# A nanobody against a C40 family peptidase from Nonomuraea maritima

Target sequence: MARAAVEMIGVPYSWGGGGVRGPGFGIGKGARTWGFDCSGLAEYAWARAGAEIGTTTHEQWRSGVRVPKEHVQPGDLVFYDSNPKSRGPEHVGIALDTARIVHAPHTGEVVRIEALERRTLMGVVRPTGRATDLTRG

Starting nanobody: EVQLQASGGGLVQAGGSLRLSCAASRSISDFRYTGWYRQAPGKQRELVASIKSNGFTYYPDSVKGRFAISRDNAENTVYLQMNSLKPEDTAVYYCNTLTRSLEEFWGQGTQVTVSS

Modelled complex:
């Protein structure tokens, strides 16, 4: 998970972009950018490890067990909520260690490493999903 | 340890051009990523160009078509060519790199001032 996300460092942020198969064109502002949004990068990283975690931050928030910040391991999903009146997280990153994440931050940036700890930190989830068998046809 | 030296800034009239250089203390082939960022007073630092080890480049819309990033492995230098400069491009420009071992290094800034 974490290694797959690290390999994507430098790939542009694309609103609505990317997923299980890698970077992709997004929508709106992302329509002409081949890249990832935050949840698309997380989905890609965990698909490379054989897990299905969902396509949105809300789905990914529910993809596994809560992890105390002190027990974060590489690959854990780290969620942020900058608007406490809204339901659920607005951003997700992939932990490298207890101090750093790799994420697709916003339009105009690229996948990069940043600090895990922020005022908006909502929580950490370790996915428990299973690999999806892709049916032919 | 990597040291980055950014240079080439200065005062230029609107519509003019400058080329910034980011000279590295070791081989730039060790860099997974090199980026140029800028920061104007009172604003957040923003990416203006990046190049990955495989040669892929990225530019945000604010500079796309006007700025070009390139590298010269023999000189261990990454360049930012800035054309059609506008007063809004006035900022301190920084280069940064991420090594293959995931260590991030920043150069000192070089001032670019674009007069109207």

The site on the peptidase comprises helical V6, E7 and M8, loop residues I9 to P12, G108 and E109, and strand residues R100, V110, R112 and I113. Both chains are numbered sequentially, without an antibody numbering scheme. All structures and binding outcomes here are computational predictions, presumably sensible estimates, and are not measured results.

Mutations are always in the nanobody, and the residues they contact are the target's. Each variant is built on and compared with the current lead, initially the starting design.

## The loop patch around G10 and V110

The first variant combines S to T at position 50 and Y to W at position 58. In CDR2, S50 grazes V110, while Y58 lies against P12, G108 and V110. The calculation strongly disfavors the pair and finds no reliable pose. Either larger side chain may crowd the patch.

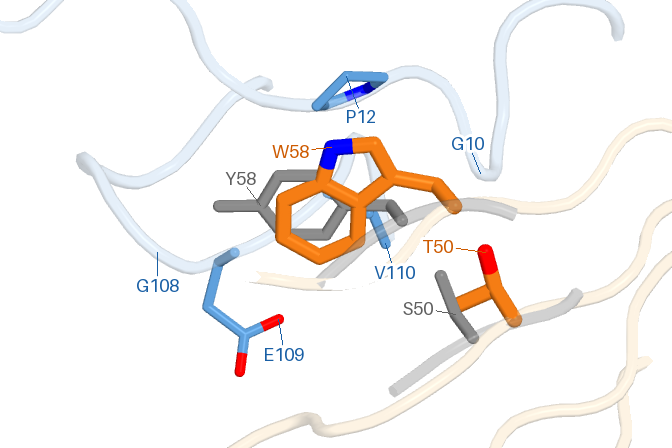
Y to W at 58 and S to T at 50 near target P12, G108 and V110, with old side chains gray, new ones orange and target residues blue. These views use one predicted model apiece and draw its polar contacts as dashes; some don't hold up in repeat predictions, and the text doesn't count them.

Y to D at position 33 replaces a CDR1 ring resting on G10 and V110. The predicted effect is strongly negative, with no dependable pose. A short, charged side chain probably covers this nonpolar surface poorly.

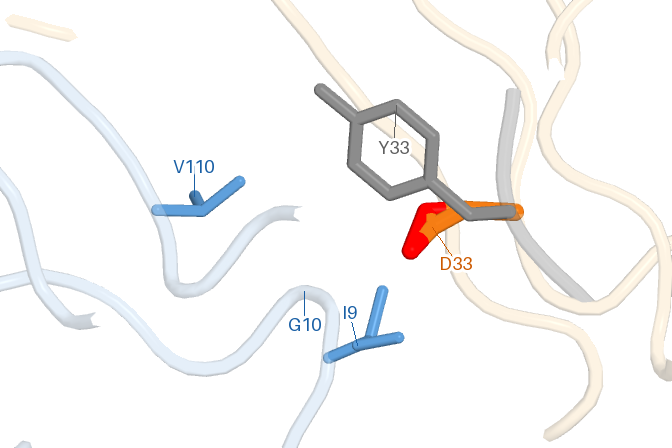
Y to D at 33, overlaid on the lead's pose beside target I9, G10 and V110.

Next come R to F at position 32, Y to I at 33, K to Q at 52 and E to D at 104. R32 brushes V6, Y33 covers G10 and V110, K52 touches G10 and hydrogen-bonds to the I9 backbone, and E104 forms a salt bridge with R112. This variant is expected to be a much weaker binder. Its placement is uncertain, and no single mutation can be blamed.

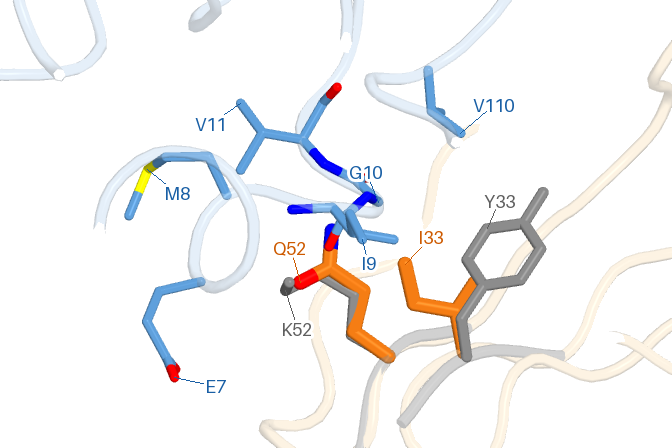
K to Q at 52 and Y to I at 33, overlaid on the lead's pose near target I9, G10 and V110.

## CDR3 and the surface around I113

Y to Q at position 58 removes the ring on P12, G108 and V110, and comes with L to D at position 102. In CDR3, L102 sits against V6 and I113, its backbone hydrogen-bonded to target R100. The pair is heavily disfavored by the calculation, which cannot settle on a pose. Both mutations put polar groups on nonpolar surfaces, a plausible cost.

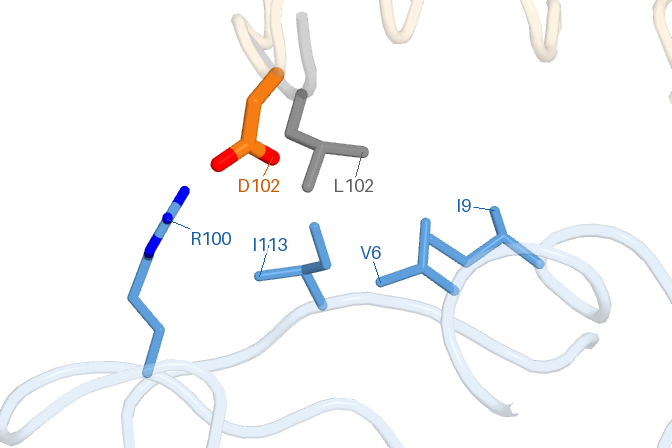
L to D at 102, overlaid on the lead's pose near target V6, R100 and I113.

E to W at position 104 exchanges the salt-bridge partner of R112 for a bulky ring. The predicted effect is large and negative, and no convincing pose emerges. Tryptophan may give up the charge pairing without fitting well enough to compensate.

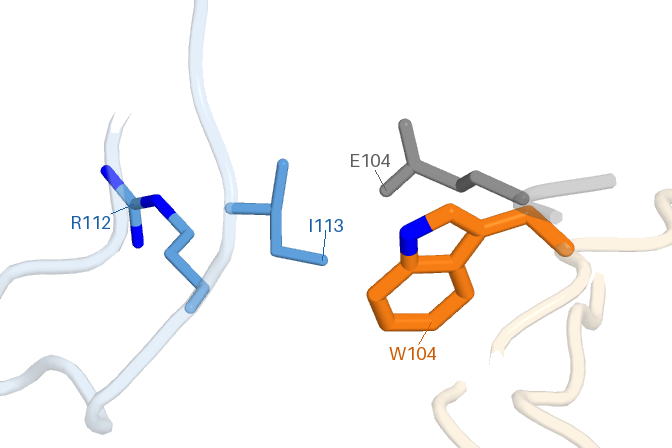
E to W at 104 beside target R112 and I113.

L to T at position 102 shortens the side chain against V6 and I113. A weaker binder is expected. Threonine retains the leucine's contacts and adds a hydrogen bond to target R100. Elsewhere, nanobody R32 gains contact with V6, and K52 with V11 and the E7 backbone, but Y37 and E104 lose their bonds to R112. The smaller residue may shift the nanobody at the expense of those bonds.

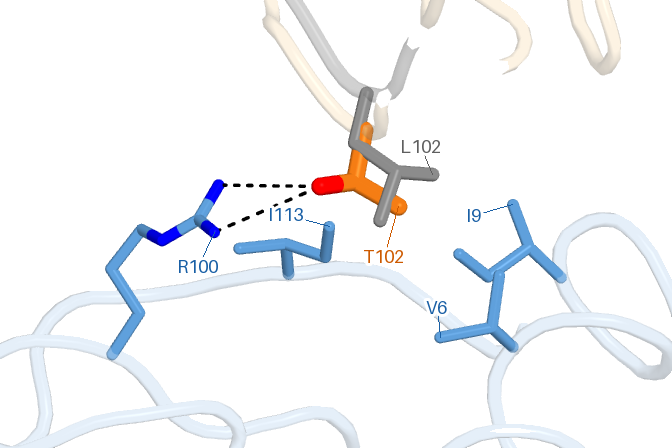
L to T at 102 among target V6, I9, R100 and I113.

Y to R at position 33 and L to I at position 102 alter the contacts with G10 and V110 and with V6 and I113, respectively. The calculation strongly disfavors this variant, leaving its pose unresolved. Charge at 33 or different branching at 102 could be responsible.

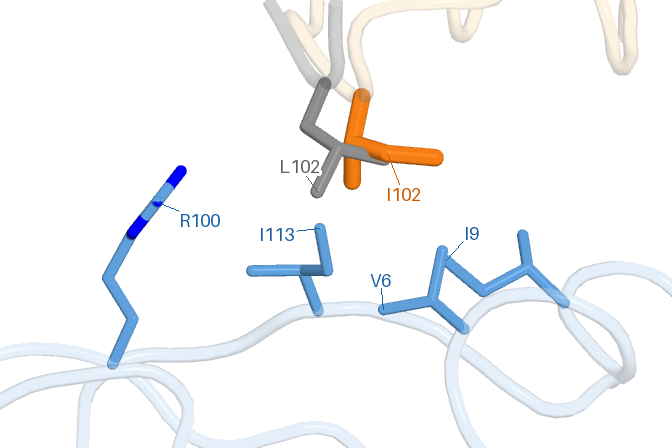
L to I at 102, overlaid on the lead's pose near target V6, R100 and I113.

## CDR1 and CDR2 along I9 to P12

Y to W at position 33 enlarges the ring on G10 and V110, alongside E to D at position 103, which has no persistent target contact. The predicted effect is positive, and this variant becomes the current lead. W33 keeps both contacts and also reaches I9, while D103 stays uninvolved. Broader nonpolar coverage is a likely explanation, though the mutations are not tested separately.

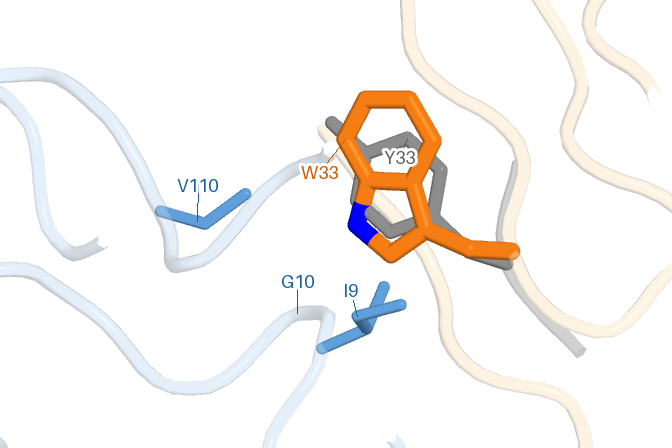
Y to W at 33 against target I9, G10 and V110.

N to D at position 54 changes a CDR2 residue with no lasting target contact. It is favored by the calculation and joins W33 and D103 in the current lead. D54 makes no lasting contact either, so the contacts do not explain the gain.

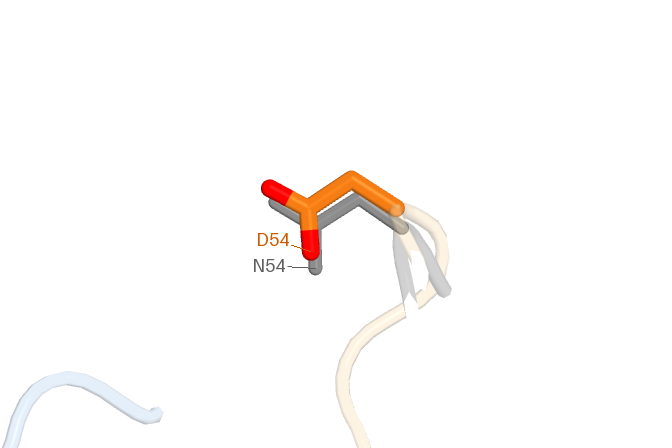
N to D at 54, with no target residue near enough to be drawn.

K to L at position 52 is paired with F to Y at position 56. K52 bonds to the I9 backbone and touches G10, and F56 rests on P12. This variant is expected to be a weaker binder. L52 still touches G10 and Y56 still meets P12, but leucine's side chain cannot donate the hydrogen bond, which is the likely cost.

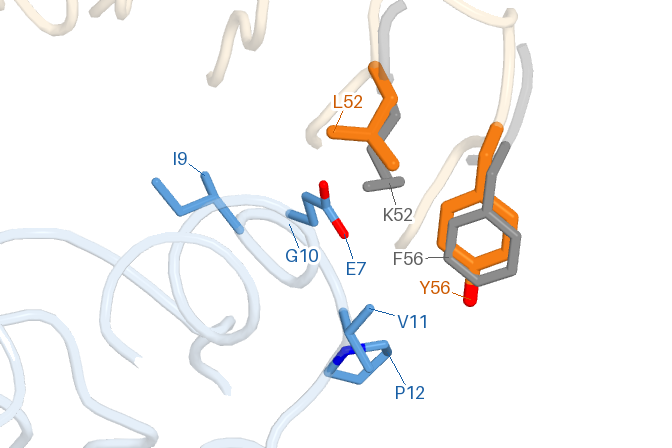
K to L at 52 and F to Y at 56 near target I9, G10 and P12.

The same contacts are at stake with K to H at position 52 and F to W at position 56. Here the predicted effect is strongly negative. H52 only grazes I9, and W56 moves from P12 to G10 and V11. Histidine may lack lysine's reach to the backbone, and the larger ring may add crowding.

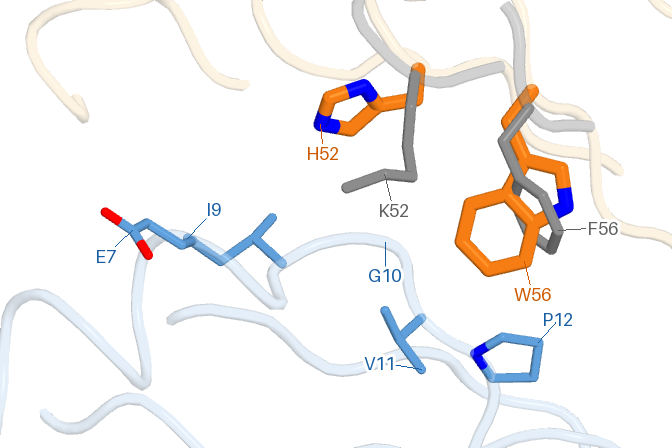
K to H at 52 and F to W at 56 along target I9, G10, V11 and P12.

## Across the loop patch and the R112 strand

One variant combines W to E at position 33, F to Y at 56, L to G at 102 and E to L at 104. The old residues respectively cover I9, G10 and V110, rest on P12, meet V6 and I113, and pair with R112. The calculation disfavors it by a wide margin and offers no trustworthy pose. Losing two nonpolar anchors and a salt bridge together is probably too much.

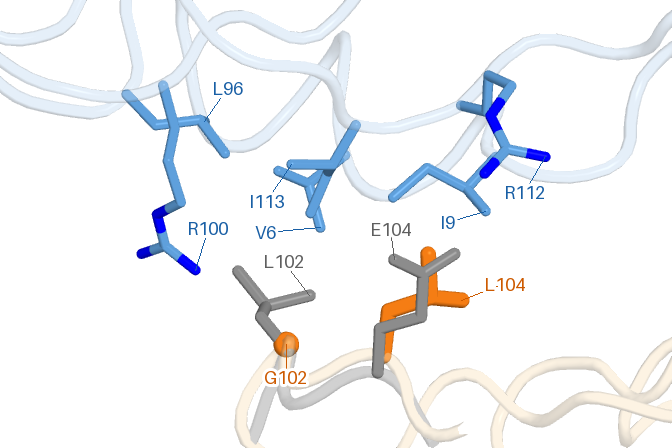
L to G at 102 and E to L at 104, overlaid on the lead's pose near target V6, R112 and I113.

Another brings R to N at position 32, F to M at 56, Y to F at 58 and E to Y at 104. Beforehand, R32 touches I9, F56 touches P12, Y58 covers P12, G108 and V110, and E104 pairs with R112. A stronger binder is expected, and all four mutations enter the current lead.

N32 has no steady contact, M56 shifts to V11, and F58 keeps the tyrosine's contacts. Y104 lies against R112 and I113 and hydrogen-bonds to the I113 backbone. These contacts may outweigh the lost salt bridge in a way tryptophan's shape does not allow, but the credit belongs to the four mutations together.

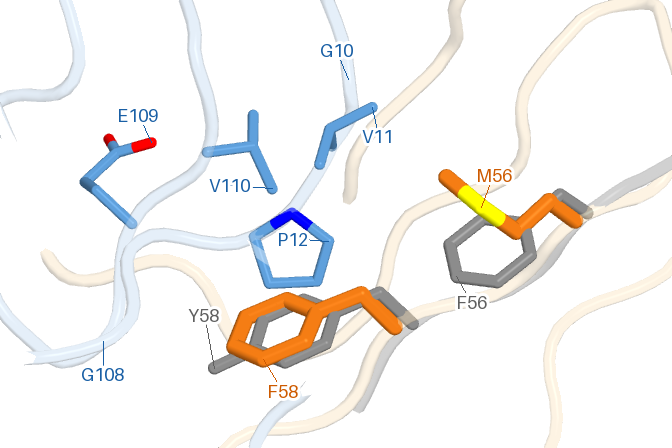
Y to F at 58 and F to M at 56 near target V11, P12, G108 and V110.

S to N at position 50 enlarges a residue that just reaches V110. The predicted effect is negative. N50 makes only glancing contact with G10 and V110, and F58 loses G108. Space here seems tight, consistent with the earlier variant carrying T50.

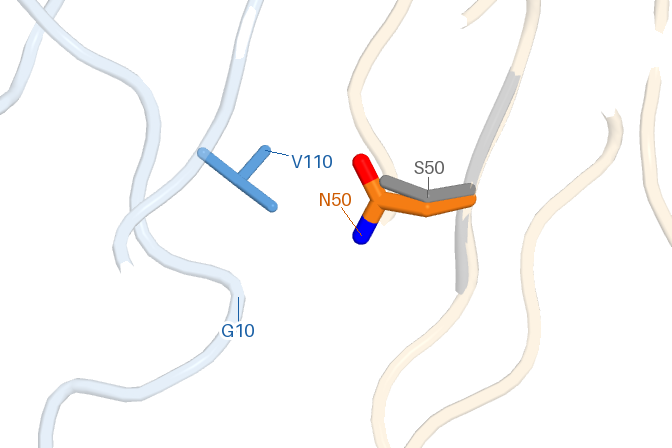
S to N at 50 beside target G10 and V110.

Within CDR3, N to I at position 96, L to E at 98, L to I at 102 and Y to R at 104 come together. N96 brushes R112, L98 rests on I9, L102 meets V6 and I113, and Y104 engages R112 and I113. The variant is expected to bind far more weakly, and its pose is undetermined. Placing a charge against I9 and an arginine beside R112 may both hurt.

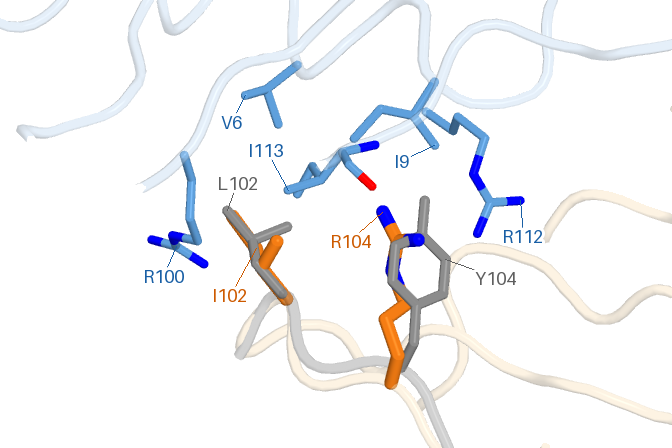
Y to R at 104 and L to I at 102, overlaid on the lead's pose near target V6, R112 and I113.

L to S at position 102 puts a small polar residue where leucine meets V6 and I113. It is sharply disfavored by the calculation, with no reliable pose. Serine offers even less nonpolar surface than threonine, which may explain the larger penalty.

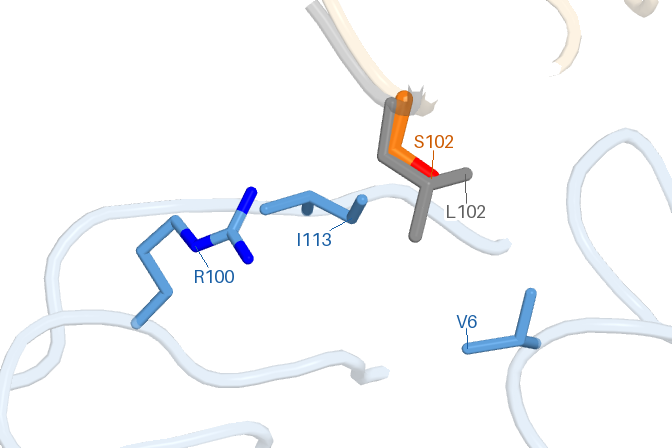
L to S at 102, overlaid on the lead's pose near target V6, R100 and I113.

M to F at position 56, F to Y at 58 and Y to E at 104 restore starting residues, joined by S to G at 101. In the current lead, M56 touches V11, F58 covers P12, G108 and V110, Y104 engages R112 and I113, and S101 has no steady partner. The predicted effect is negative. F56 returns to P12, Y58 keeps the same contacts, G101 stays free, and E104 regains the salt bridge but gives up I113. This suggests that the replaced trio matters, although glycine's flexibility could also contribute.

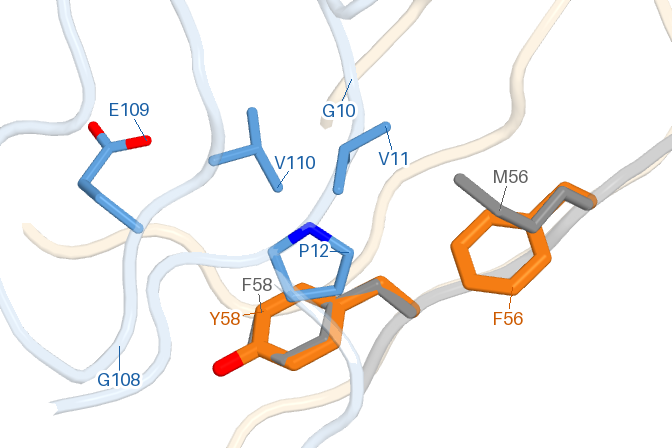
F to Y at 58 and M to F at 56 near target V11, P12, G108 and V110.

F to Y at position 58 also appears with L to V at 98, L to I at 102 and Y to H at 104. These alter the ring on P12, G108 and V110, and the CDR3 contacts with I9, V6, R112 and I113. A much weaker binder is expected, with no settled pose. Since Y58 is compatible with earlier leads, reshaped CDR3 packing is the likelier cause.

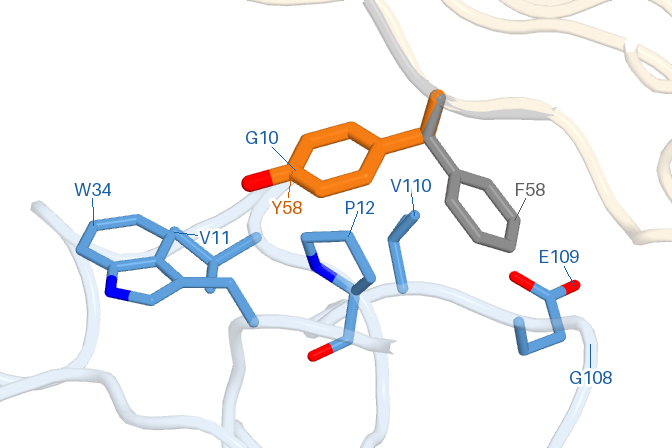
F to Y at 58, overlaid on the lead's pose near target P12, G108 and V110.

## The whole interface

The best design carries N32, W33, D54, M56, F58, D103 and Y104. It is expected to be a much stronger binder than the start, and its interface is predicted with confidence.

Final nanobody: EVQLQASGGGLVQAGGSLRLSCAASRSISDFNWTGWYRQAPGKQRELVASIKSDGMTFYPDSVKGRFAISRDNAENTVYLQMNSLKPEDTAVYYCNTLTRSLDYFWGQGTQVTVSS

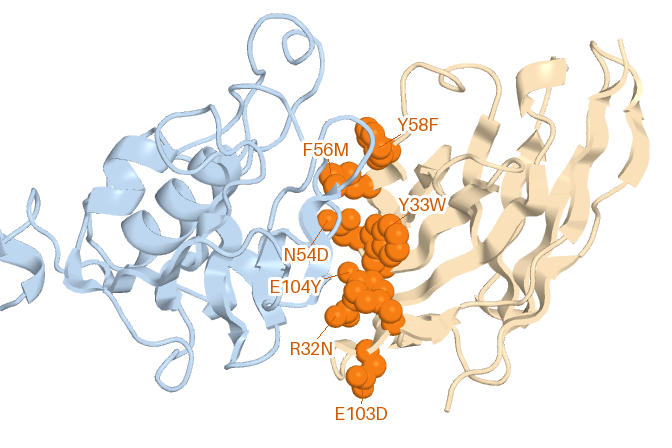
The final complex, with the target pale blue, the nanobody pale orange and side chains that differ from the start as orange spheres.

The predictions favor nonpolar coverage of the target's loop patch: a large aromatic at nanobody position 33 over G10 and V110, and phenylalanine at 58 over P12, G108 and V110. M56 on V11 and L98 on I9 extend this surface, while the unchanged framework residues Y37 and L47 meet E109, R112 and V110. Leucine is preferred at 102, against V6 and I113. Hydrogen bonds to the target backbone from lysine at 52 and tyrosine at 104 complete the preferred interface, although several of these choices are supported only in combination.

The calculations argue against charge at 33, smaller or polar residues at 102, enlarging S50, replacing K52, and tryptophan at 104.